# Tuning a minibinder against a bacterial CheW-like domain

The target is a bacterial CheW-like domain-containing protein.

Target sequence: MTRQIATFLLGDTLLGIDILLVKEVYRHKAMSPIPDGPAHLLGLMNLRGRVVTVIDLNISMNRPPRVRRDNCRLLILKTQEEIRKYSDKEFLEDVRLGEDIVGFLIDEMDDVLPLVNEEILPPPPHLVDIDSDLIEGVIKQGNRLIILLDVTAVLDLVMNASSED

Starting binder: QSILDILRALAEEGFEEYVIEFKKEAEEDEDIDLESDDEENQKYLRFALFRFAADHDNEEMFEILFSQ

The two are predicted to dock like this:
Amino acid sequence: MTRQIATFLLGDTLLGIDILLVKEVYRHKAMSPIPDGPAHLLGLMNLRGRVVTVIDLNISMNRPPRVRRDNCRLLILKTQEEIRKYSDKEFLEDVRLGEDIVGFLIDEMDDVLPLVNEEILPPPPHLVDIDSDLIEGVIKQGNRLIILLDVTAVLDLVMNASSED
Amino acid sequence: QSILDILRALAEEGFEEYVIEFKKEAEEDEDIDLESDDEENQKYLRFALFRFAADHDNEEMFEILFSQ
């Protein structure tokens, strides 16, 4: 079974998520900050009358602060309702998205690549400064290493922190 | 290779109805310009087309897209 992976950059680190989980990619626009919110919550954005919660993936993953790039984009995720139609996709069976529209602030879009499950390797110890609990696996393609995010785990981390305890 | 060349290849391989649908959706997105050859725009168009193909779950369409 072939998956399609959207790849993107956080600093010099190349990451990926299943393209079926992506609703759209949006140019970074002004956000309404949330006073006293958790650091990873950058704010709220209005996207065609809908509220989008904007999450900084670098902060969410305890990465060092990075200089912002001019090519920053907002990677808008689908909601759980929007992925229900993919119930026949085995590789999405355990994916849990919320009902809120979430956008990940990323430094740059990269590409789209095909993936078969056999190409996903376990993350090697100490490879990157990202908690292995947030990683589905890694993919080698030529000289590139792509970190495949566990989107469910990332959302659990950022939404539970927002809801306290 | 430009997004218009890729769309032409899809139409020639029997996916003309999908090409028409994609063009219609792209015209409704203010961030997408099918005629711009700007590198950033072409990157967005490529992503949008792959996402469109994924939503239609068509393996043959992906084979054509990745061959471009």

All structures and binding effects here are computed estimates that only experiments could confirm.

## Helices 3 and 4 and the loop at position 31

When K43M+F62N+F66E is modeled, the complex is about as stable as with the starting binder, which remains the baseline. On binder helix 3, M43 trades a salt bridge to target E108 for packing against target M109. On helix 4, N62 loses touch with target Q4, while E66 replaces ring contacts to target Q4, L113 and P114 with a hydrogen bond to Q4. Gains and losses may cancel.

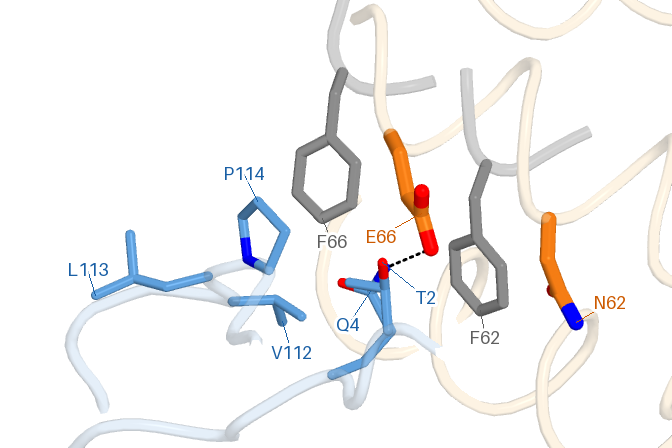
F66E and F62N near target Q4, L113 and P114, with old side chains gray, new ones orange and target residues blue. Only one of the repeated predictions is pictured each time, with dashes for its possible hydrogen bonds; some don't hold up in repeat predictions, and the text doesn't count them.

With Y44A+F47P, binding is expected to fall far below the baseline, and the binder cannot be placed reliably. Binder Y44 normally rests against target V25 and R73, while F47 occupies a hydrophobic patch of target A6, I19, V22, V25, M109 and V112. Removing both rings probably strips away central packing, and proline may also distort helix 3.

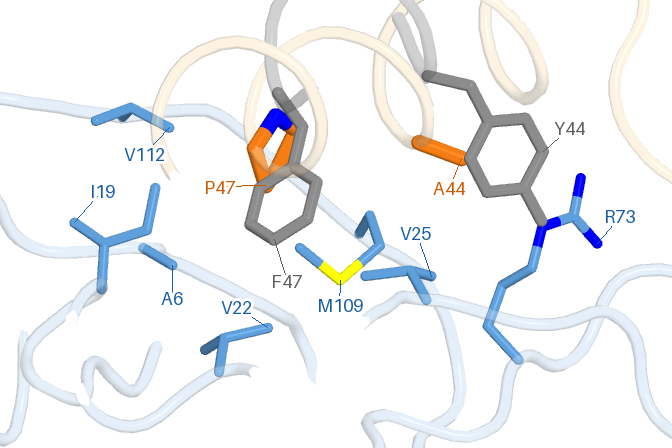
F47P and Y44A beside target I19, V25, R73 and M109.

As for D31R+A54E, predicted binding suffers badly, leaving no trustworthy bound arrangement. Binder loop residue D31 pairs with target R27, so arginine would turn attraction into repulsion. Binder A54 sits against target L20, a nonpolar neighbor that may not suit glutamate.

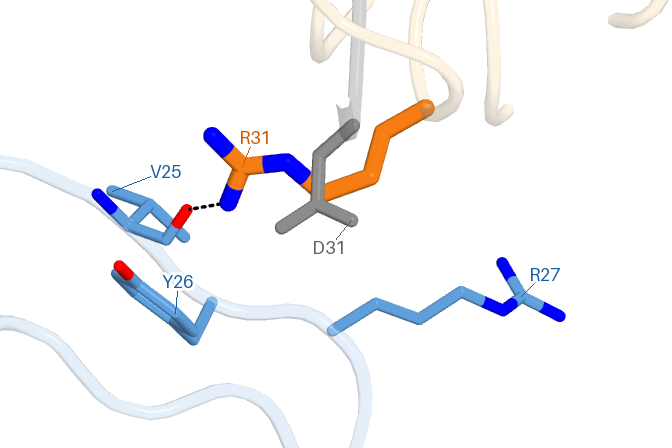
D31R beside target Y26 and R27.

When K43L+R51D+D55N is modeled, the complex is greatly destabilized and its geometry becomes uncertain. In the baseline, binder K43 and D55 form salt bridges with target E108 and K78, while R51 touches target I19 and hydrogen-bonds to the target K23 backbone. Neutralizing two charges and reversing another plausibly dismantles this polar support.

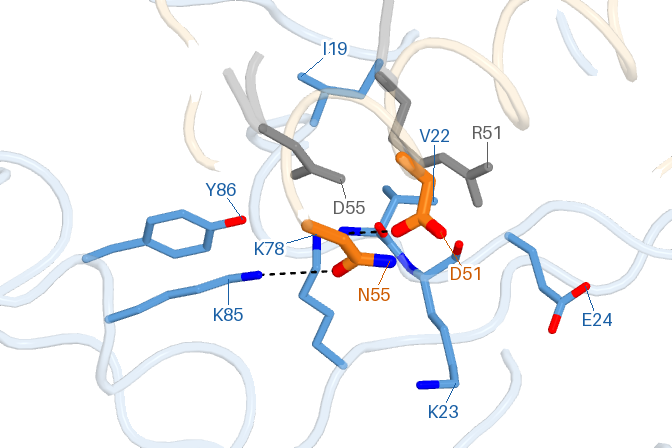
R51D and D55N near target I19, K23, K78 and Y86.

With F47S+A54D+D55Y, binding is expected to decrease sharply, and no dependable placement emerges. Serine is probably too small and polar for the patch beneath binder F47. Aspartate would also bring charge beside target L20, and tyrosine cannot keep the salt bridge to target K78.

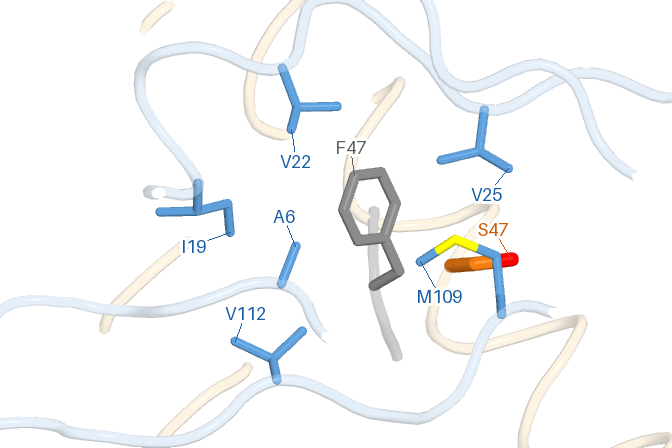
F47S among target A6, I19, V22, V25, M109 and V112.

In the case of D31E+D55E+F62L, predicted binding improves greatly, and this variant becomes the baseline. Binder E31 lies against target Y26 and R27 and hydrogen-bonds to the R27 backbone, where D31 made only a salt bridge. E55 keeps the bridge to target K78 but drops a hydrogen bond to target Y86. L62 still touches target Q4, and binder F66 gains contact with target V112. Glutamate's extra reach may help, although no substitution is tested alone.

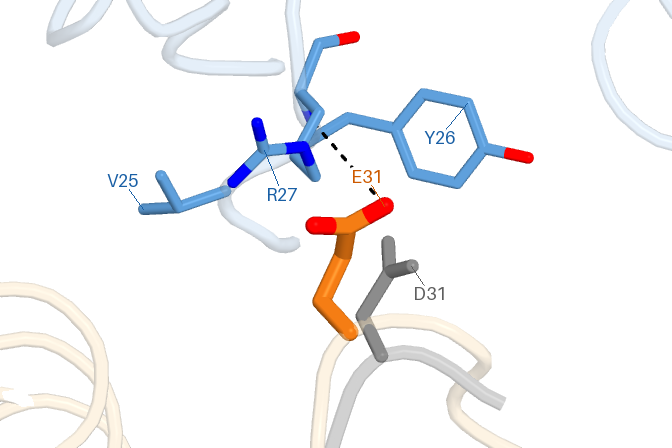
D31E alongside target V25, Y26 and R27.

## The hydrophobic patch and its borders

When F47L+R51Q+L62G is modeled, the complex is much less stable than the new baseline. Binder L47 reaches only V25 and M109 of the target patch. Q51 keeps contact with target I19 but moves its backbone hydrogen bond from target K23 to V22, and G62 only grazes target Q4. Reduced hydrophobic coverage is a likely contributor.

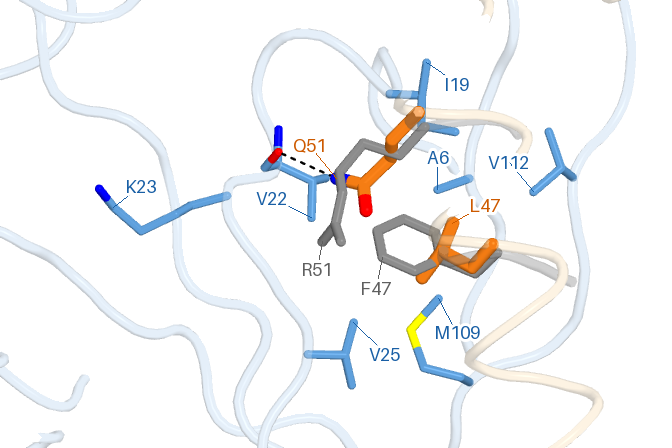
F47L and R51Q near target I19, V22, K23, V25 and M109.

With I20E+E27A+F50I, binding is expected to stay about level, so the baseline is kept. Binder positions 20 and 27, on helix 2, make no lasting target contact before or after. I50 retains phenylalanine's contact with target V112 and adds target Q4 and I19, while binder K43 settles against target M109 and D110. Extra contacts do not necessarily mean better predicted binding.

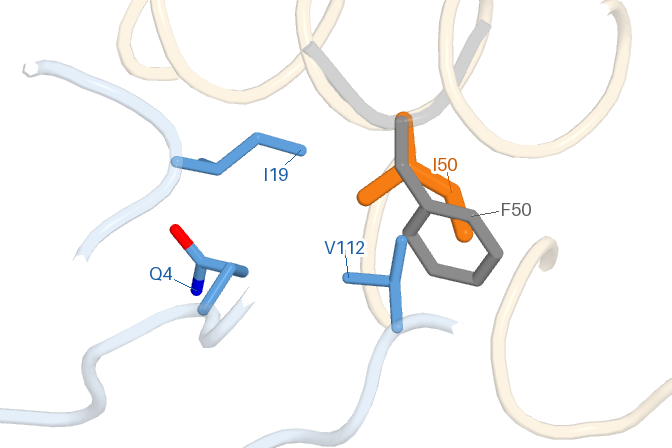
F50I beside target Q4, I19 and V112.

As for E55D+D57L+F66D, predicted binding suffers heavily. Binder D55 regains the hydrogen bond to target Y86. In the following loop, L57 leans on Y86 too, escaping repulsion from target D88 but giving up a salt bridge to target K89. D66 hydrogen-bonds to target Q4 and keeps P114, yet loses V112 and L113. Since an earlier variant tolerates F66E, losing that ring may not be the whole explanation.

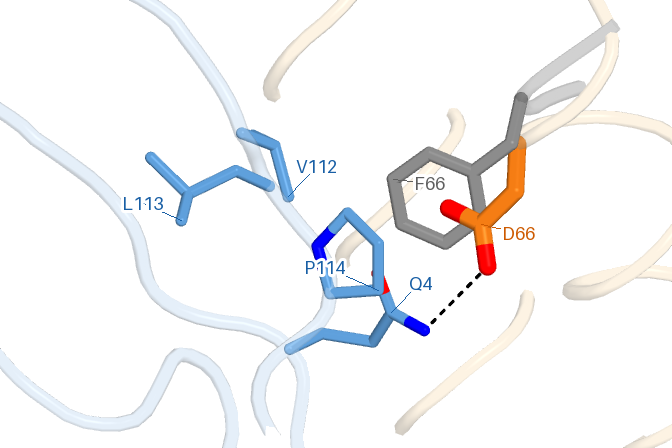
F66D near target Q4, V112, L113 and P114.

## The first turns of helix 3

When E40S+D57V is modeled, the complex is destabilized. Binder S40 makes a hydrogen bond to target R73 in place of a salt bridge, V57 scarcely reaches target K89, and F47 loses target V112. Both original acids sit near like charges, target E108 and D88, but their salt bridges together appear to outweigh that cost.

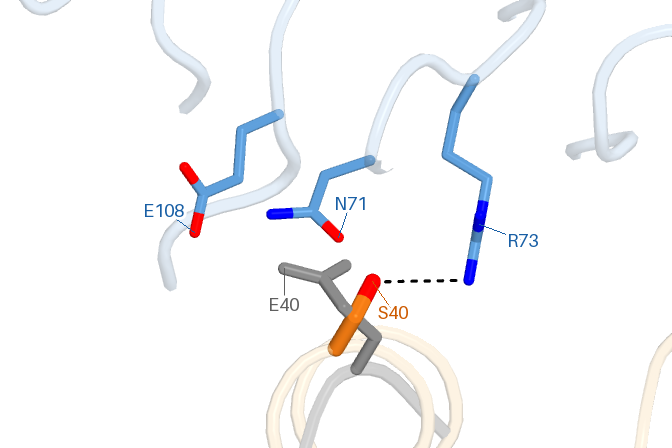
E40S beside target N71, R73 and E108.

With R46A+F50Y, binding is expected to decrease. Binder A46 cannot replace arginine's salt bridge to target D111 and makes no persistent contact. Y50 touches target V112 just as phenylalanine does, so its hydroxyl seems to offer nothing in return.

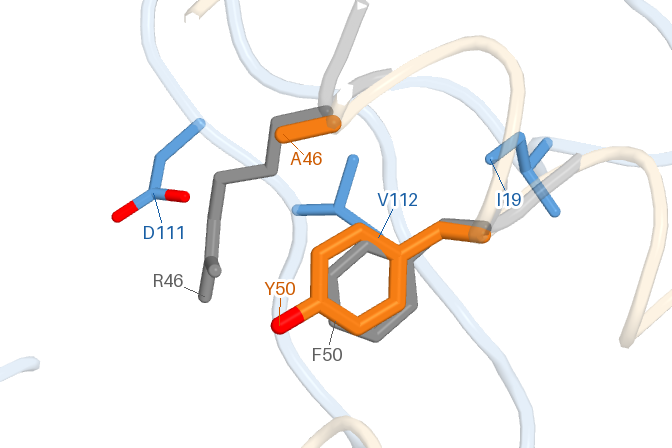
F50Y and R46A near target I19, D111 and V112.

In the case of E17K+Y44M, predicted binding improves, and both substitutions join the baseline. Binder Y44 touches only target V25 at this stage, whereas flexible, nonpolar M44 also reaches target M109. Binder E40 and K43 gain packing against target R73 and D110, respectively. Position 17, on helix 2, has no stable target contact either way, making methionine the more evident explanation, though the charge reversal could contribute.

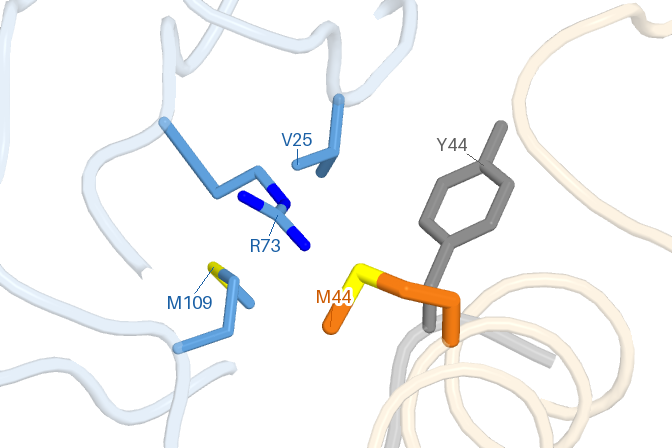
Y44M beside target V25, R73 and M109.

## The middle and end of helix 3

When E40D+R51A+A54K is modeled, the complex is strongly destabilized relative to this baseline. The shorter binder D40 turns to target N71, losing the R73 salt bridge while staying near target E108. A51 keeps target I19 but loses K23. K54 presses against target Q4, I19 and L20, which alanine only brushes, and hydrogen-bonds to Q4, but it also brings positive charge close to target K89.

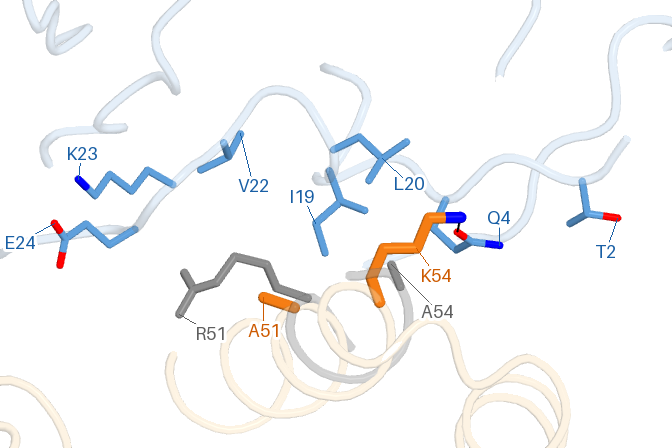
A54K and R51A near target Q4, I19, L20 and K23.

With K43W+R51F+A54Q, binding is expected to drop steeply, and the bound position is unresolved. Baseline K43 pairs with target E108 and hydrogen-bonds to the target M109 backbone, while binder R51 lies along target I19 and K23. Rigid rings may be poor replacements for these flexible, charged side chains, and glutamine may crowd position 54.

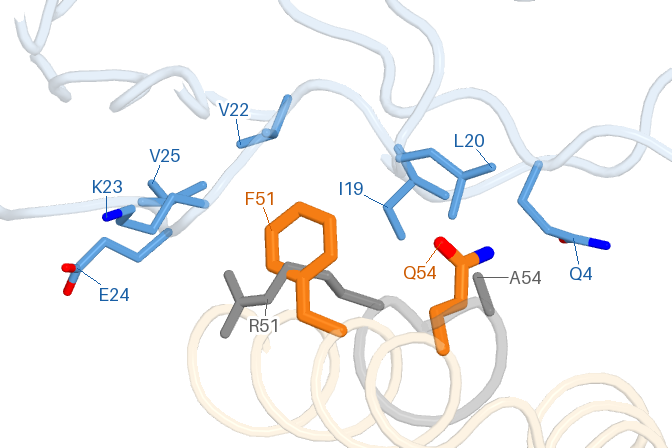
R51F and A54Q beside target Q4, I19, L20 and K23.

As for F47W+E55L, predicted binding suffers. Binder W47 reaches target F8 and L75 and hydrogen-bonds to the target D111 backbone, but abandons I19 and V22. L55 exchanges the salt bridge to target K78 for contact with L20 and Y86. Binder loop residues E30 and E31 also lose interactions with target Y26 and R27, suggesting a wider shift in fit.

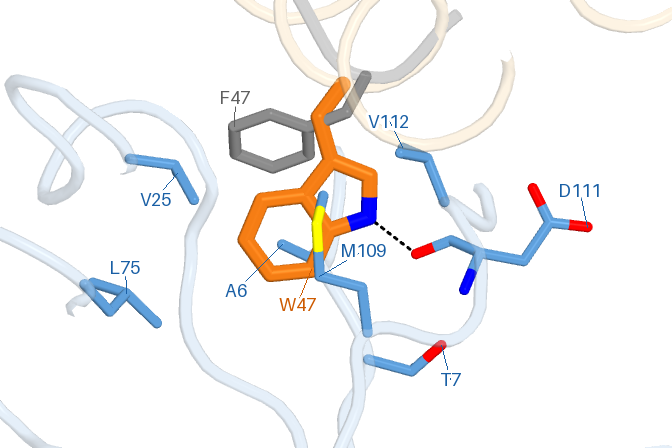
F47W among target A6, V25, L75, M109, D111 and V112.

When F50Y+E55D is modeled, the complex loses stability. Binder Y50 still meets target V112, and D55 keeps the bridge to target K78 while adding a hydrogen bond to Y86. These local contacts do not explain the decline, although farther away binder E40 and K43 lose packing against target R73 and D110.

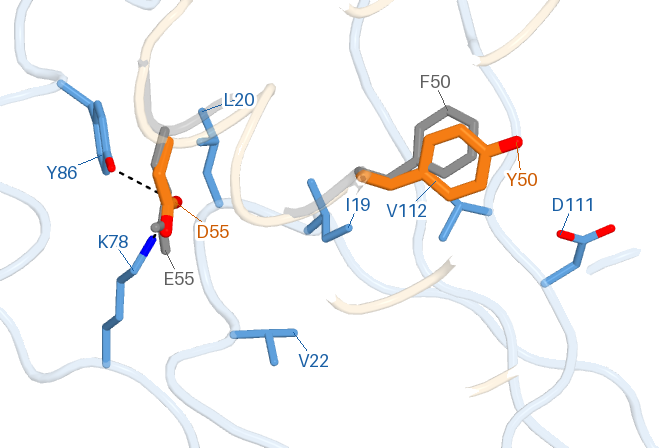
E55D and F50Y near target K78, Y86 and V112.

## From the end of helix 3 to helix 4

With A54F+D57E, binding is expected to be far weaker than the baseline. Binder F54 fits against target Q4, I19 and L20, and E57 preserves the bridge to target K89. Elsewhere, however, binder E30 and K43 lose hydrogen bonds to target Y26 and M109. The bulky ring may lever the binder out of position.

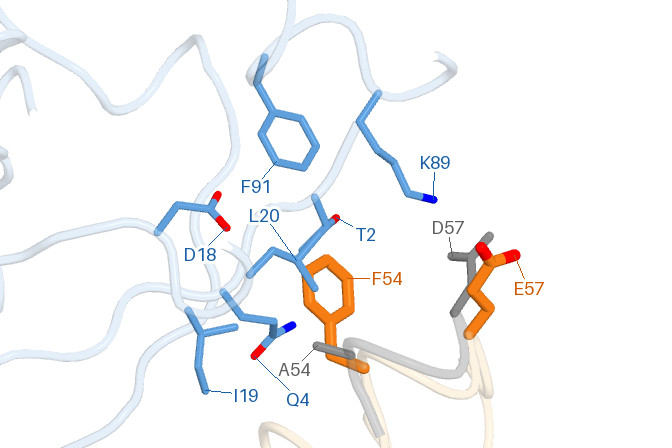
A54F and D57E beside target Q4, I19, L20 and K89.

In the case of E55L+F66V, predicted binding suffers severely. Binder L55 loses the salt bridge to target K78 and only skims its surroundings. V66 retains target P114 but no longer reaches Q4, V112 or L113, so neither substitution seems to make up for what it removes.

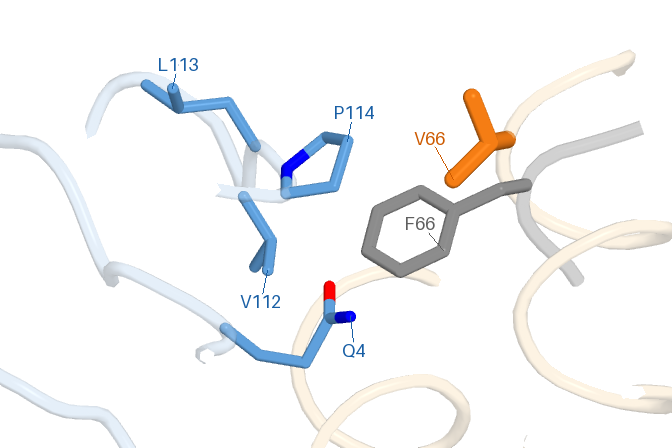
F66V near target Q4, V112, L113 and P114.

## The whole interface

The best design carries E17K+D31E+Y44M+D55E+F62L. It is predicted to bind far better than the starting binder, with a confidently modeled interface.

Final binder: QSILDILRALAEEGFEKYVIEFKKEAEEDEEIDLESDDEENQKMLRFALFRFAAEHDNEEMLEILFSQ

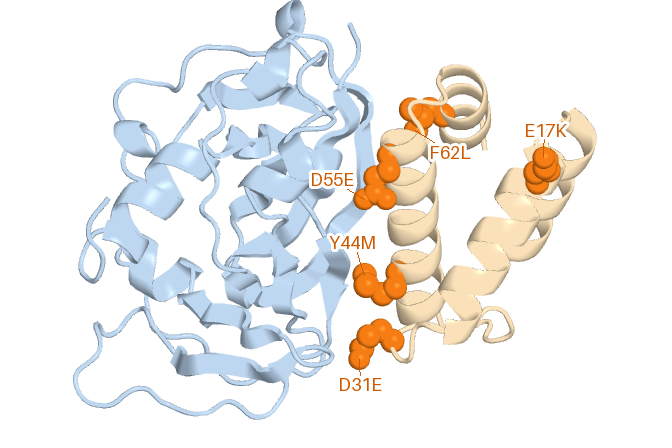
The final complex, with the target pale blue, the binder pale orange and side chains that differ from the start as orange spheres.

The predictions favor a hydrophobic center on binder helix 3, with phenylalanine at 47 spanning the target patch, methionine at 44 against target V25 and M109, and phenylalanine or isoleucine at 50. On helix 4, L62 and F66 extend the contact to target Q4 and P114, although one variant tolerates polar residues at both.

Around this center, the predictions favor complementary charges. Binder E30, E31, E40, E55 and D57 face target K29, R27, R73, K78 and K89, respectively, while binder K43 and R46 face target E108 and D111. Binder position 51 fares best as arginine and position 54 as a small alanine.

Substitutions to avoid include replacing F47 or R51, adding bulk or charge at 54, placing tyrosine at 50, and removing the acids at 40, 55 or 57. Each accompanies weaker predicted binding, but always alongside other substitutions, so its individual cost remains an inference.